A tyrosine on a loop marks one edge of this site on the target, a plasmid stabilization system protein. Beside it run strands that mix hydrophobic and charged side chains.

The target sequence: MFDINYSRQAAKFLRSLDNTDLSRMLKKIEKLKHHPILHDSKTVIGYNEKLYRVRVGNYRILYEVNYKDNLIGIIKIHKRSRVY

The starting design, a helical minibinder of 74 residues: MMTLVEEIEEAVETFKELRKRLPSEYHSEIDELIRLSERVIYRVKEKGEDSEELQQDLLERLLYKIRRFEAALQ

A model of the two together, with the target as the first chain:
């Protein structure tokens, strides 16, 4: 099971969420602790294989996996863009 | 006003300073981040490649790693 560390942006963003969205977000992060690469995880192309993103409802989580330290770094959480 | 690529360049200089102060066990990770960042800087400056979204995602990762490395010095 991986440990979780949050960036300042990610921690602040989580504190701003209502209870429903926070619960959904924390459930997704709990899944990452057990399986850092989920079926819906996407690699961030062009940077390396250790940077991933996943969706949670209208939000997106950017995270890195550090296998050496058994650590997932939650780098950024934000609302998805509604761009065509 | 700083562009995203200029902020990435500044973060690379910070990694170089942190590398001098951190134990050797951190050096390979720092060197990997520097190499990645230099490739992105090159693509942006010389080829006009890499979207602003990709640059912003890299910058957020670098700032996160800087904080982690700074904490290791505490």
């Amino acid at each position: 099971m991986f440990d979780i560390n949050y960036s300042r942006q990610a921690a602040k963003f989580l504190r701003s969420l209502d209870n429903t969205d926070l619960s959904r977000m924390l459930k997704k992060i709990e899944k990452l602790k057990h399986h850092p690469i989920l079926h819906d995880s996407k690699t961030v192309i062009g940077y390396n294989e250790k940077l991933y993103r996943v969706r949670v409802g209208n939000y997106r989580i950017l995270y890195e996996v550090n296998y050496k330290d058994n650590l997932i770094g939650i780098i950024k959480i934000h609302k998805r863009s509604r761009v065509y | 006003m700083m562009t995203l690529v200029e902020e990435i360049e500044e973060a690379v200089e910070t990694f170089k300073e942190l590398r001098k102060r951190l134990p050797s066990e951190y050096h390979s990770e720092i060197d990997e981040l520097i190499r990645l960042s230099e490739r992105v800087i090159y693509r942006v400056k010389e080829k006009g490649e890499d979207s602003e979204e990709l640059q912003q995602d890299l910058l957020e990762r670098l700032l996160y790693k800087i904080r982690r490395f700074e904490a290791a010095l505490q």

All structures and outcomes here come from computational predictions of the interface, not from measurements. Every substitution is made in the binder, on the best design so far, called the incumbent.

Q: Binder Leu36, on helix 2, rests against target Tyr47, and binder Glu53, on helix 3, pairs with target Arg60. What do Leu36Tyr and Glu53Gln do together?

A: Predicted binding is weaker, and the pose is uncertain. Added bulk or the lost charge could be responsible.

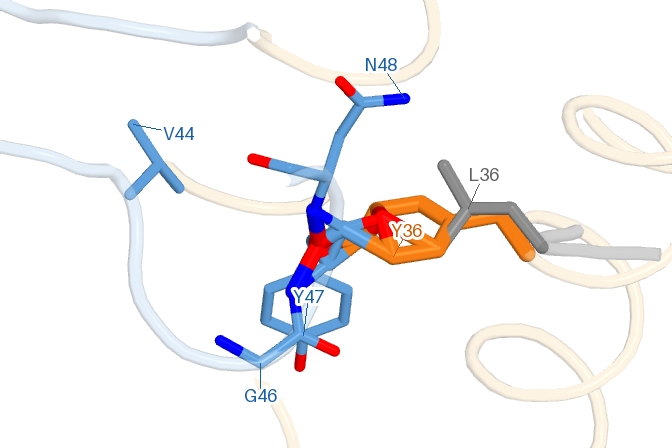
Leu36Tyr near target Tyr47 and Asn48, with the old side chain gray, the new one orange and target residues blue. Here and below, any dashes link polar atoms that lie close in one sampled model; a bond that most other predictions lack is treated as absent in the text.

Q: Binder Glu60, on helix 3, only grazes target Ile75 and Lys76. How does Glu60Ile fare?

A: It ranks far lower, with no reliable pose. An acid near Lys76 may matter even with little direct contact.

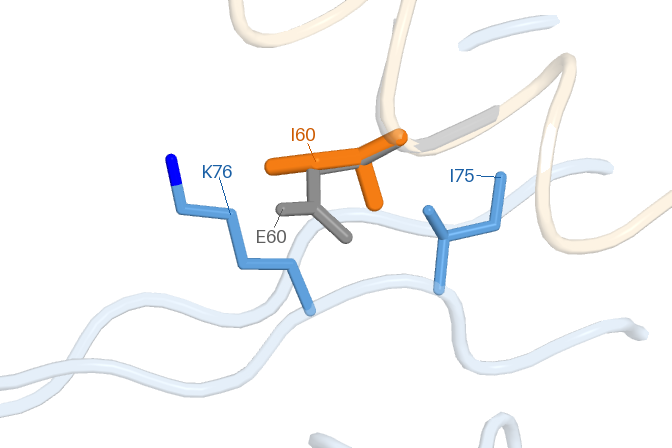
Glu60Ile, overlaid on the incumbent's pose, beside target Ile75 and Lys76.

Q: Binder Leu54, on helix 3, leans on target Tyr47. What about Leu54Ile?

A: Predicted affinity falls, and the binder's placement is unclear. Isoleucine branches close to the backbone, which may fit this helical position poorly.

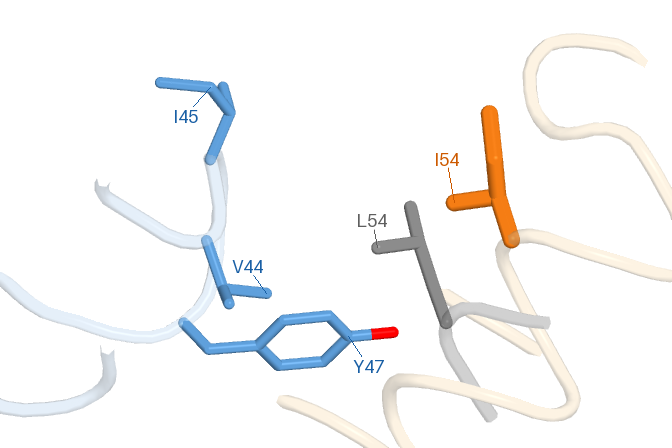
Leu54Ile, overlaid on the incumbent's pose, near target Val44, Ile45 and Tyr47.

Q: Binder Asp57, on helix 3, touches target Leu62 and forms a salt bridge with Lys76. What follows from Asp57Leu?

A: The variant scores far below the incumbent and cannot be placed with confidence. Losing the salt bridge is a likely cause.

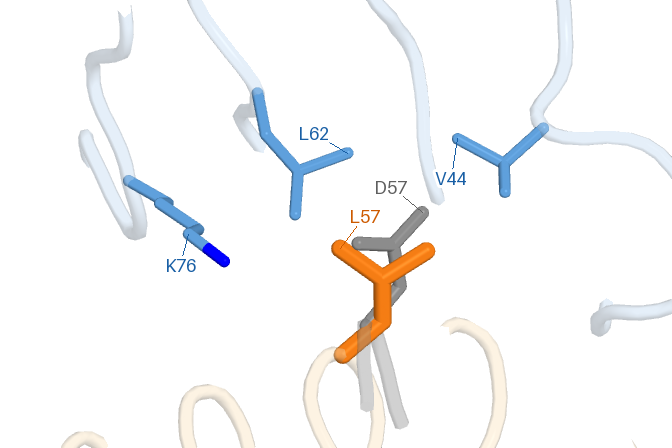
Asp57Leu with target Val44, Leu62 and Lys76.

Q: Binder Tyr64, on helix 3, hydrogen-bonds to target Asn5 and covers Ser7, Gly73 and Ile75. How does Tyr64Leu compare?

A: It is predicted to be harmful, leaving the pose unresolved. Leucine probably replaces neither the flat ring nor its hydroxyl.

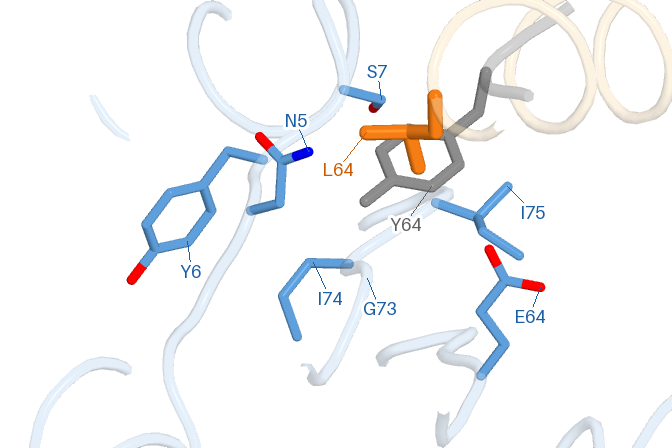
Tyr64Leu among target Asn5, Ser7, Gly73 and Ile75.

Q: Binder Glu32, on helix 2, brushes target Asn48. Binder Arg61, on helix 3, lies against target Leu51 and Ile75 and pairs with Glu64. What do Glu32Thr and Arg61Lys bring?

A: Predicted binding is much weaker, with no dependable pose. Lysine may fill arginine's space poorly, but neither substitution is tested alone.

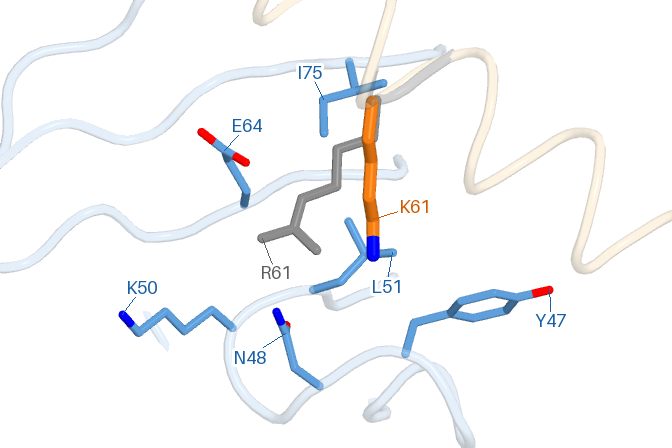
Arg61Lys, overlaid on the incumbent's pose, near target Leu51, Glu64 and Ile75.

Q: Back at binder Tyr64, with its bond to target Asn5 and its ring over Gly73 and Ile75, what does Tyr64Gln do?

A: Predicted affinity falls sharply, and the pose is in doubt. Glutamine can hydrogen-bond yet costs more than leucine, suggesting that hydrophobic coverage matters here.

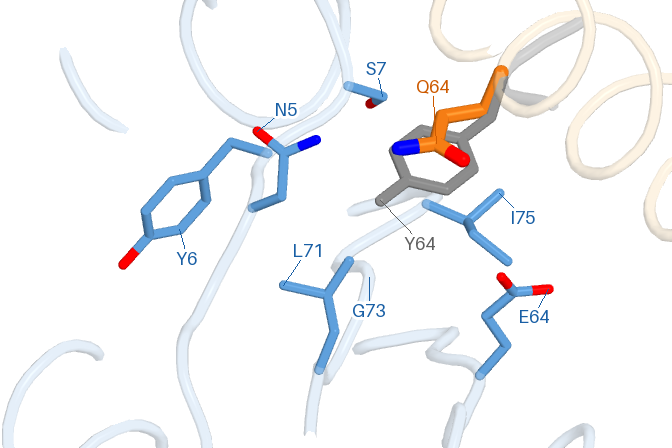
Tyr64Gln, overlaid on the incumbent's pose, near target Asn5, Gly73 and Ile75.

Q: Binder Arg67, on helix 3, sits against target Arg8, another positive charge. Where does Arg67Gln rank?

A: About level, so the incumbent stays. Glutamine hydrogen-bonds to the backbone of target Tyr6. That bond and the relieved repulsion may just offset the lost packing.

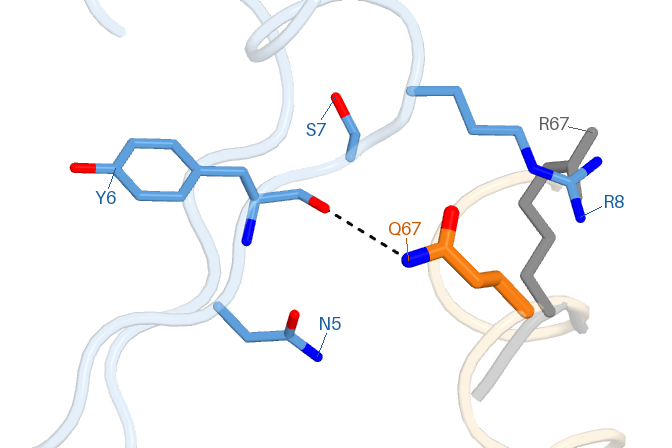
Arg67Gln beside target Tyr6 and Arg8.

Q: Binder Arg39, on helix 2, scarcely reaches target Tyr47. What happens when Arg39Asp reverses its charge?

A: The substitution is predicted to be harmless, but brings no gain and is not kept. Aspartate has no lasting target contact, which probably explains the tie, although binder Tyr64 now touches target Tyr6.

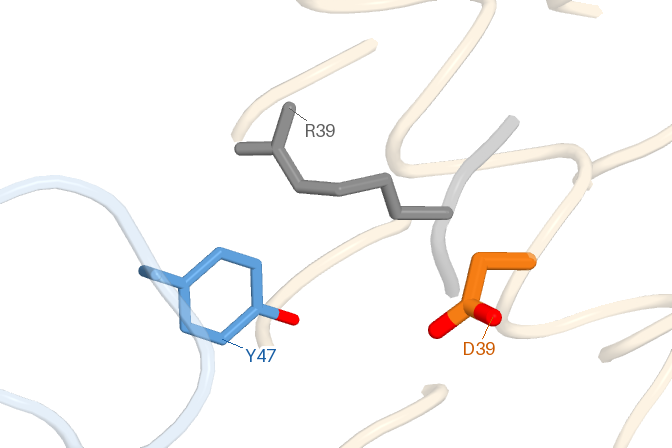
Arg39Asp near target Tyr47.

Q: Binder Leu36 still rests on target Tyr47. How does Leu36Lys do?

A: It ranks lower, without a trustworthy pose. A flexible, charged side chain probably suits the ring less well than leucine.

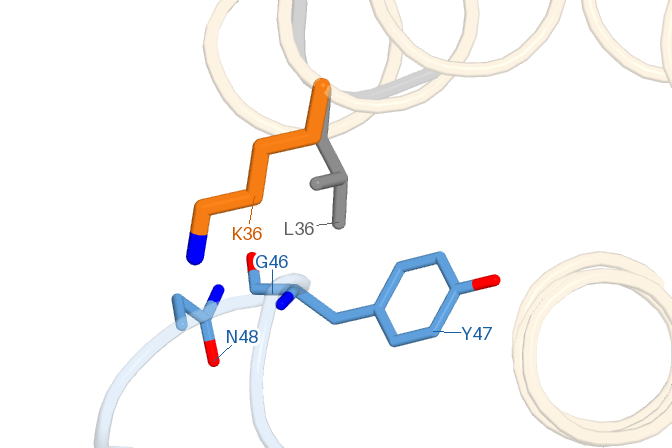
Leu36Lys, overlaid on the incumbent's pose, near target Gly46, Tyr47 and Asn48.

Q: Binder Arg43, on helix 2, skims target Gly46. What comes of Arg43His?

A: Predicted binding is stronger, and this variant becomes the incumbent. Histidine settles against target Ile45, so its compact ring may fit the loop better.

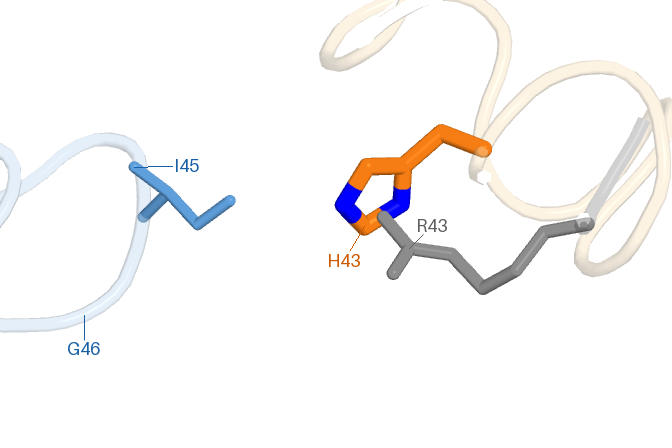
Arg43His beside target Ile45 and Gly46.

Q: On helix 3, binder Leu58 contacts target Ile45, while binder Arg68 lightly touches target Asn5 and Leu71. What about Leu58Ile with Arg68Glu?

A: The pair scores far below the incumbent, and no clear pose emerges. Altered branching or reversed charge could be the cause, and the two cannot be separated.

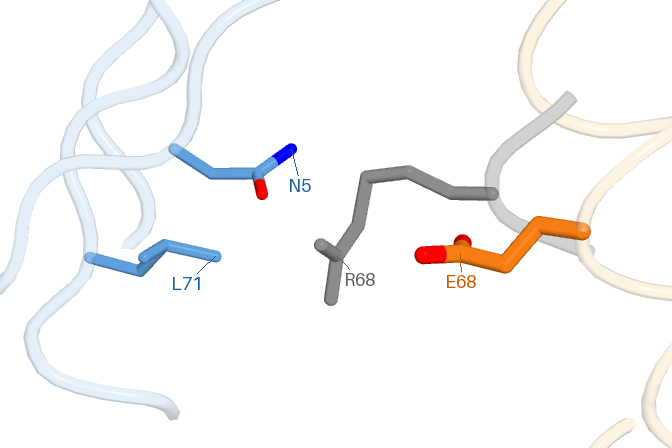
Arg68Glu, overlaid on the incumbent's pose, near target Asn5 and Leu71.

Q: On helix 3, binder Gln56 grazes target Lys76, and binder Asp57 now pairs with target Arg53 while touching Leu62. How do Gln56Trp and Asp57Met fare?

A: Predicted affinity falls steeply, with the placement uncertain. This echoes Asp57Leu and points to the lost acid, though tryptophan may contribute.

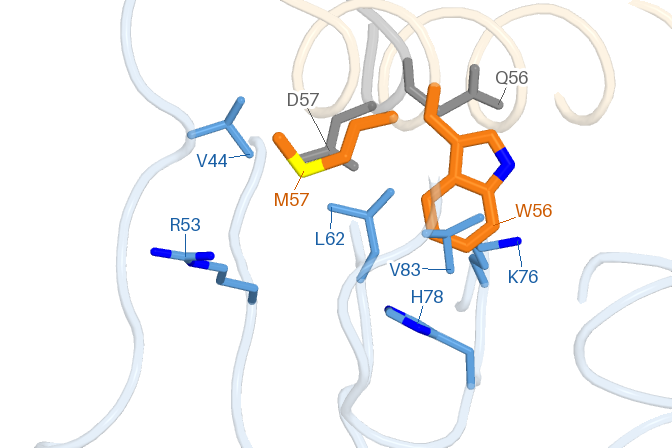
Asp57Met and Gln56Trp near target Arg53, Leu62 and Lys76.

Q: Binder Glu60 remains at the fringe of target Ile75 and Lys76. What does shortening it with Glu60Asp do?

A: It is predicted to be helpful and is carried forward. Aspartate nestles against Lys76 in a salt bridge, so the shorter acid seems better placed. Elsewhere, binder Glu32 pairs with target Lys50, binder Glu25 gains a backbone hydrogen bond with target Lys68, and binder Tyr64 meets target Glu64.

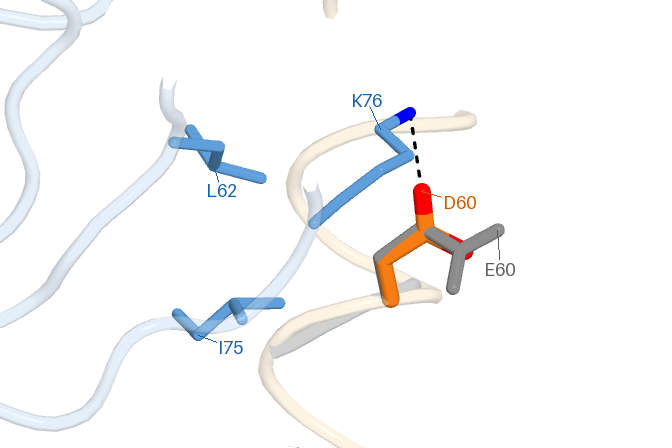
Glu60Asp with target Leu62, Ile75 and Lys76.

Q: Binder Lys65, on helix 3, lies against target Glu64 in a salt bridge. How does Lys65His compare?

A: It ranks lower. Histidine offers Glu64 a hydrogen bond, probably a poor exchange for a charge pair. The binder also loses the Glu25 bond and the contact of its Arg61 with target Ile75.

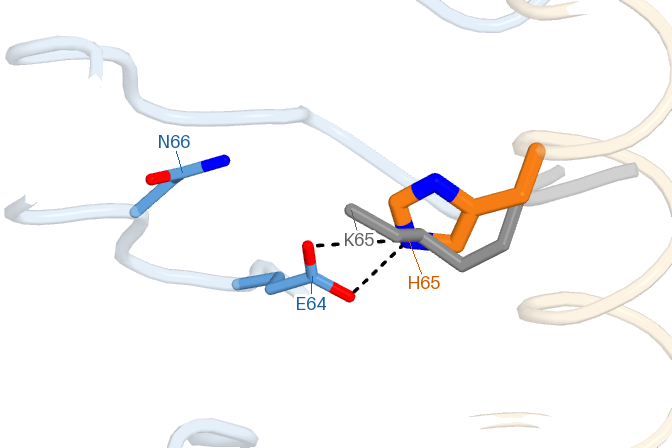
Lys65His beside target Glu64 and Asn66.

Q: Binder Leu54 now only brushes target Val44, Ile45 and Tyr47. What follows from Leu54Asp?

A: Predicted affinity rises, giving a new incumbent. Aspartate contacts Val44 and Ile45 and forms a salt bridge with target Arg53, a plausible source of the gain. The pose also shifts: binder Arg39 pairs with target Glu49, while the links to target Lys50 and Lys68 disappear.

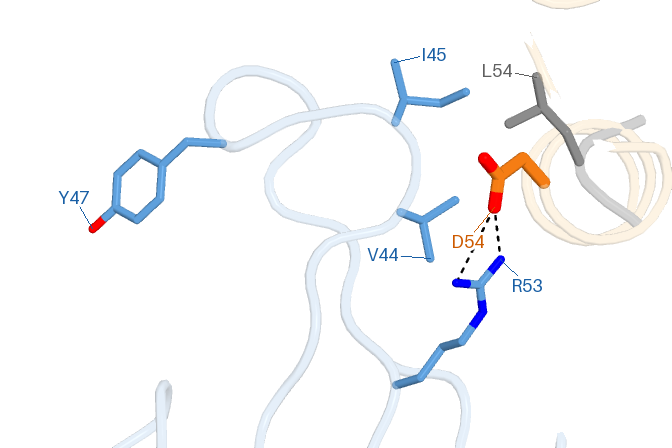
Leu54Asp among target Val44, Ile45, Tyr47 and Arg53.

Q: Binder Leu58 sits against target Ile45. What does Leu58Phe do?

A: Predicted binding is weaker. The ring reaches target Val44, Ile45, Glu49 and Leu51, so the contacts alone do not explain the loss.

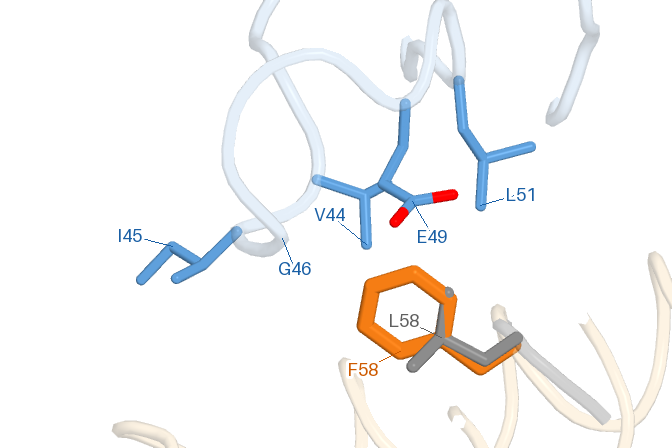
Leu58Phe among target Val44, Ile45, Glu49 and Leu51.

Q: Binder Leu58 touches target Ile45. Binder Arg61 holds target Glu49 by a salt bridge and a backbone hydrogen bond, and lies against Leu51, Glu64 and Ile75. What about Leu58Phe with Arg61Trp?

A: The pair scores above the incumbent and replaces it. Phenylalanine keeps to Ile45, while tryptophan spans target Asn48, Lys50, Leu51, Glu64 and Ile75 and hydrogen-bonds to Glu64. The links to target Lys50 and Lys68 return, while binder Arg39 loses its salt bridge. Since Leu58Phe alone ranks lower, tryptophan makes the difference, probably through its broad ring. Whether it needs the phenylalanine is untested.

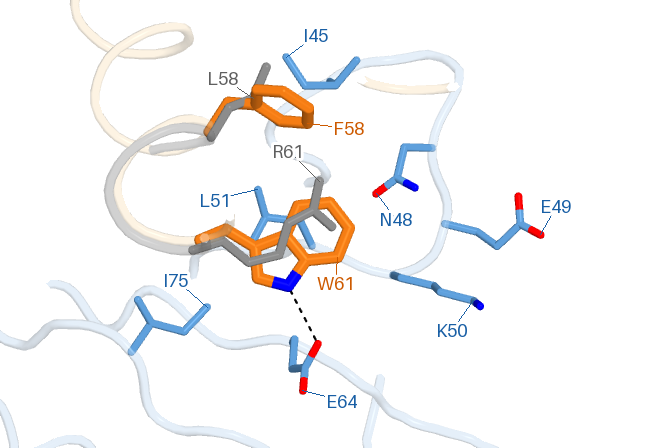
Arg61Trp and Leu58Phe near target Ile45, Leu51, Glu64 and Ile75.

The best design overall carries Arg43His, Leu54Asp, Leu58Phe, Glu60Asp and Arg61Trp. It ranks far higher than the start, and its interface is predicted with confidence.

Its sequence: MMTLVEEIEEAVETFKELRKRLPSEYHSEIDELIRLSERVIYHVKEKGEDSEEDQQDFLDWLLYKIRRFEAALQ

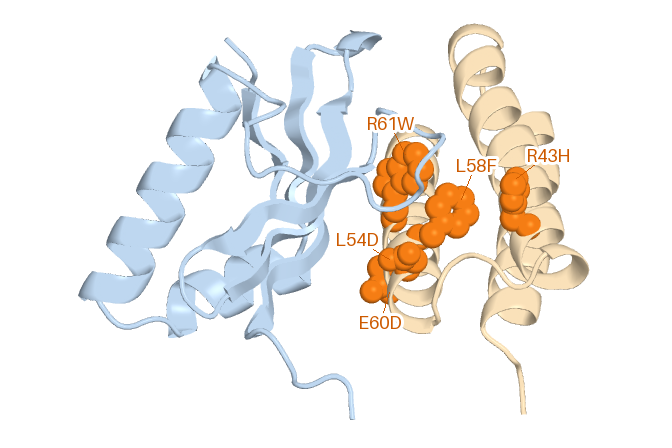
The final complex, with the target pale blue, the binder pale orange and the substituted side chains as orange spheres.

What does this target want from a binder? The predictions favor acids along helix 3, where binder Glu53, Asp54, Asp57 and Asp60 face target Arg53, Arg60 and Lys76. Further along, they favor aromatic rings that can hydrogen-bond, binder Trp61 and Tyr64, over the patch around target Ile75, with binder Lys65 supplying a positive charge for target Glu64. On helix 2, binder Leu36, Val40 and His43 gather around target Tyr47, while the substitutions tried at binder positions 39 and 67 make little difference.

The predictions argue against hydrophobic replacements for the binder's acids at 57 and 60, against losing the ring at 64 or the charge at 65, and against lysine at 36. Phenylalanine at 58 appears in a higher-ranking design only alongside tryptophan at 61.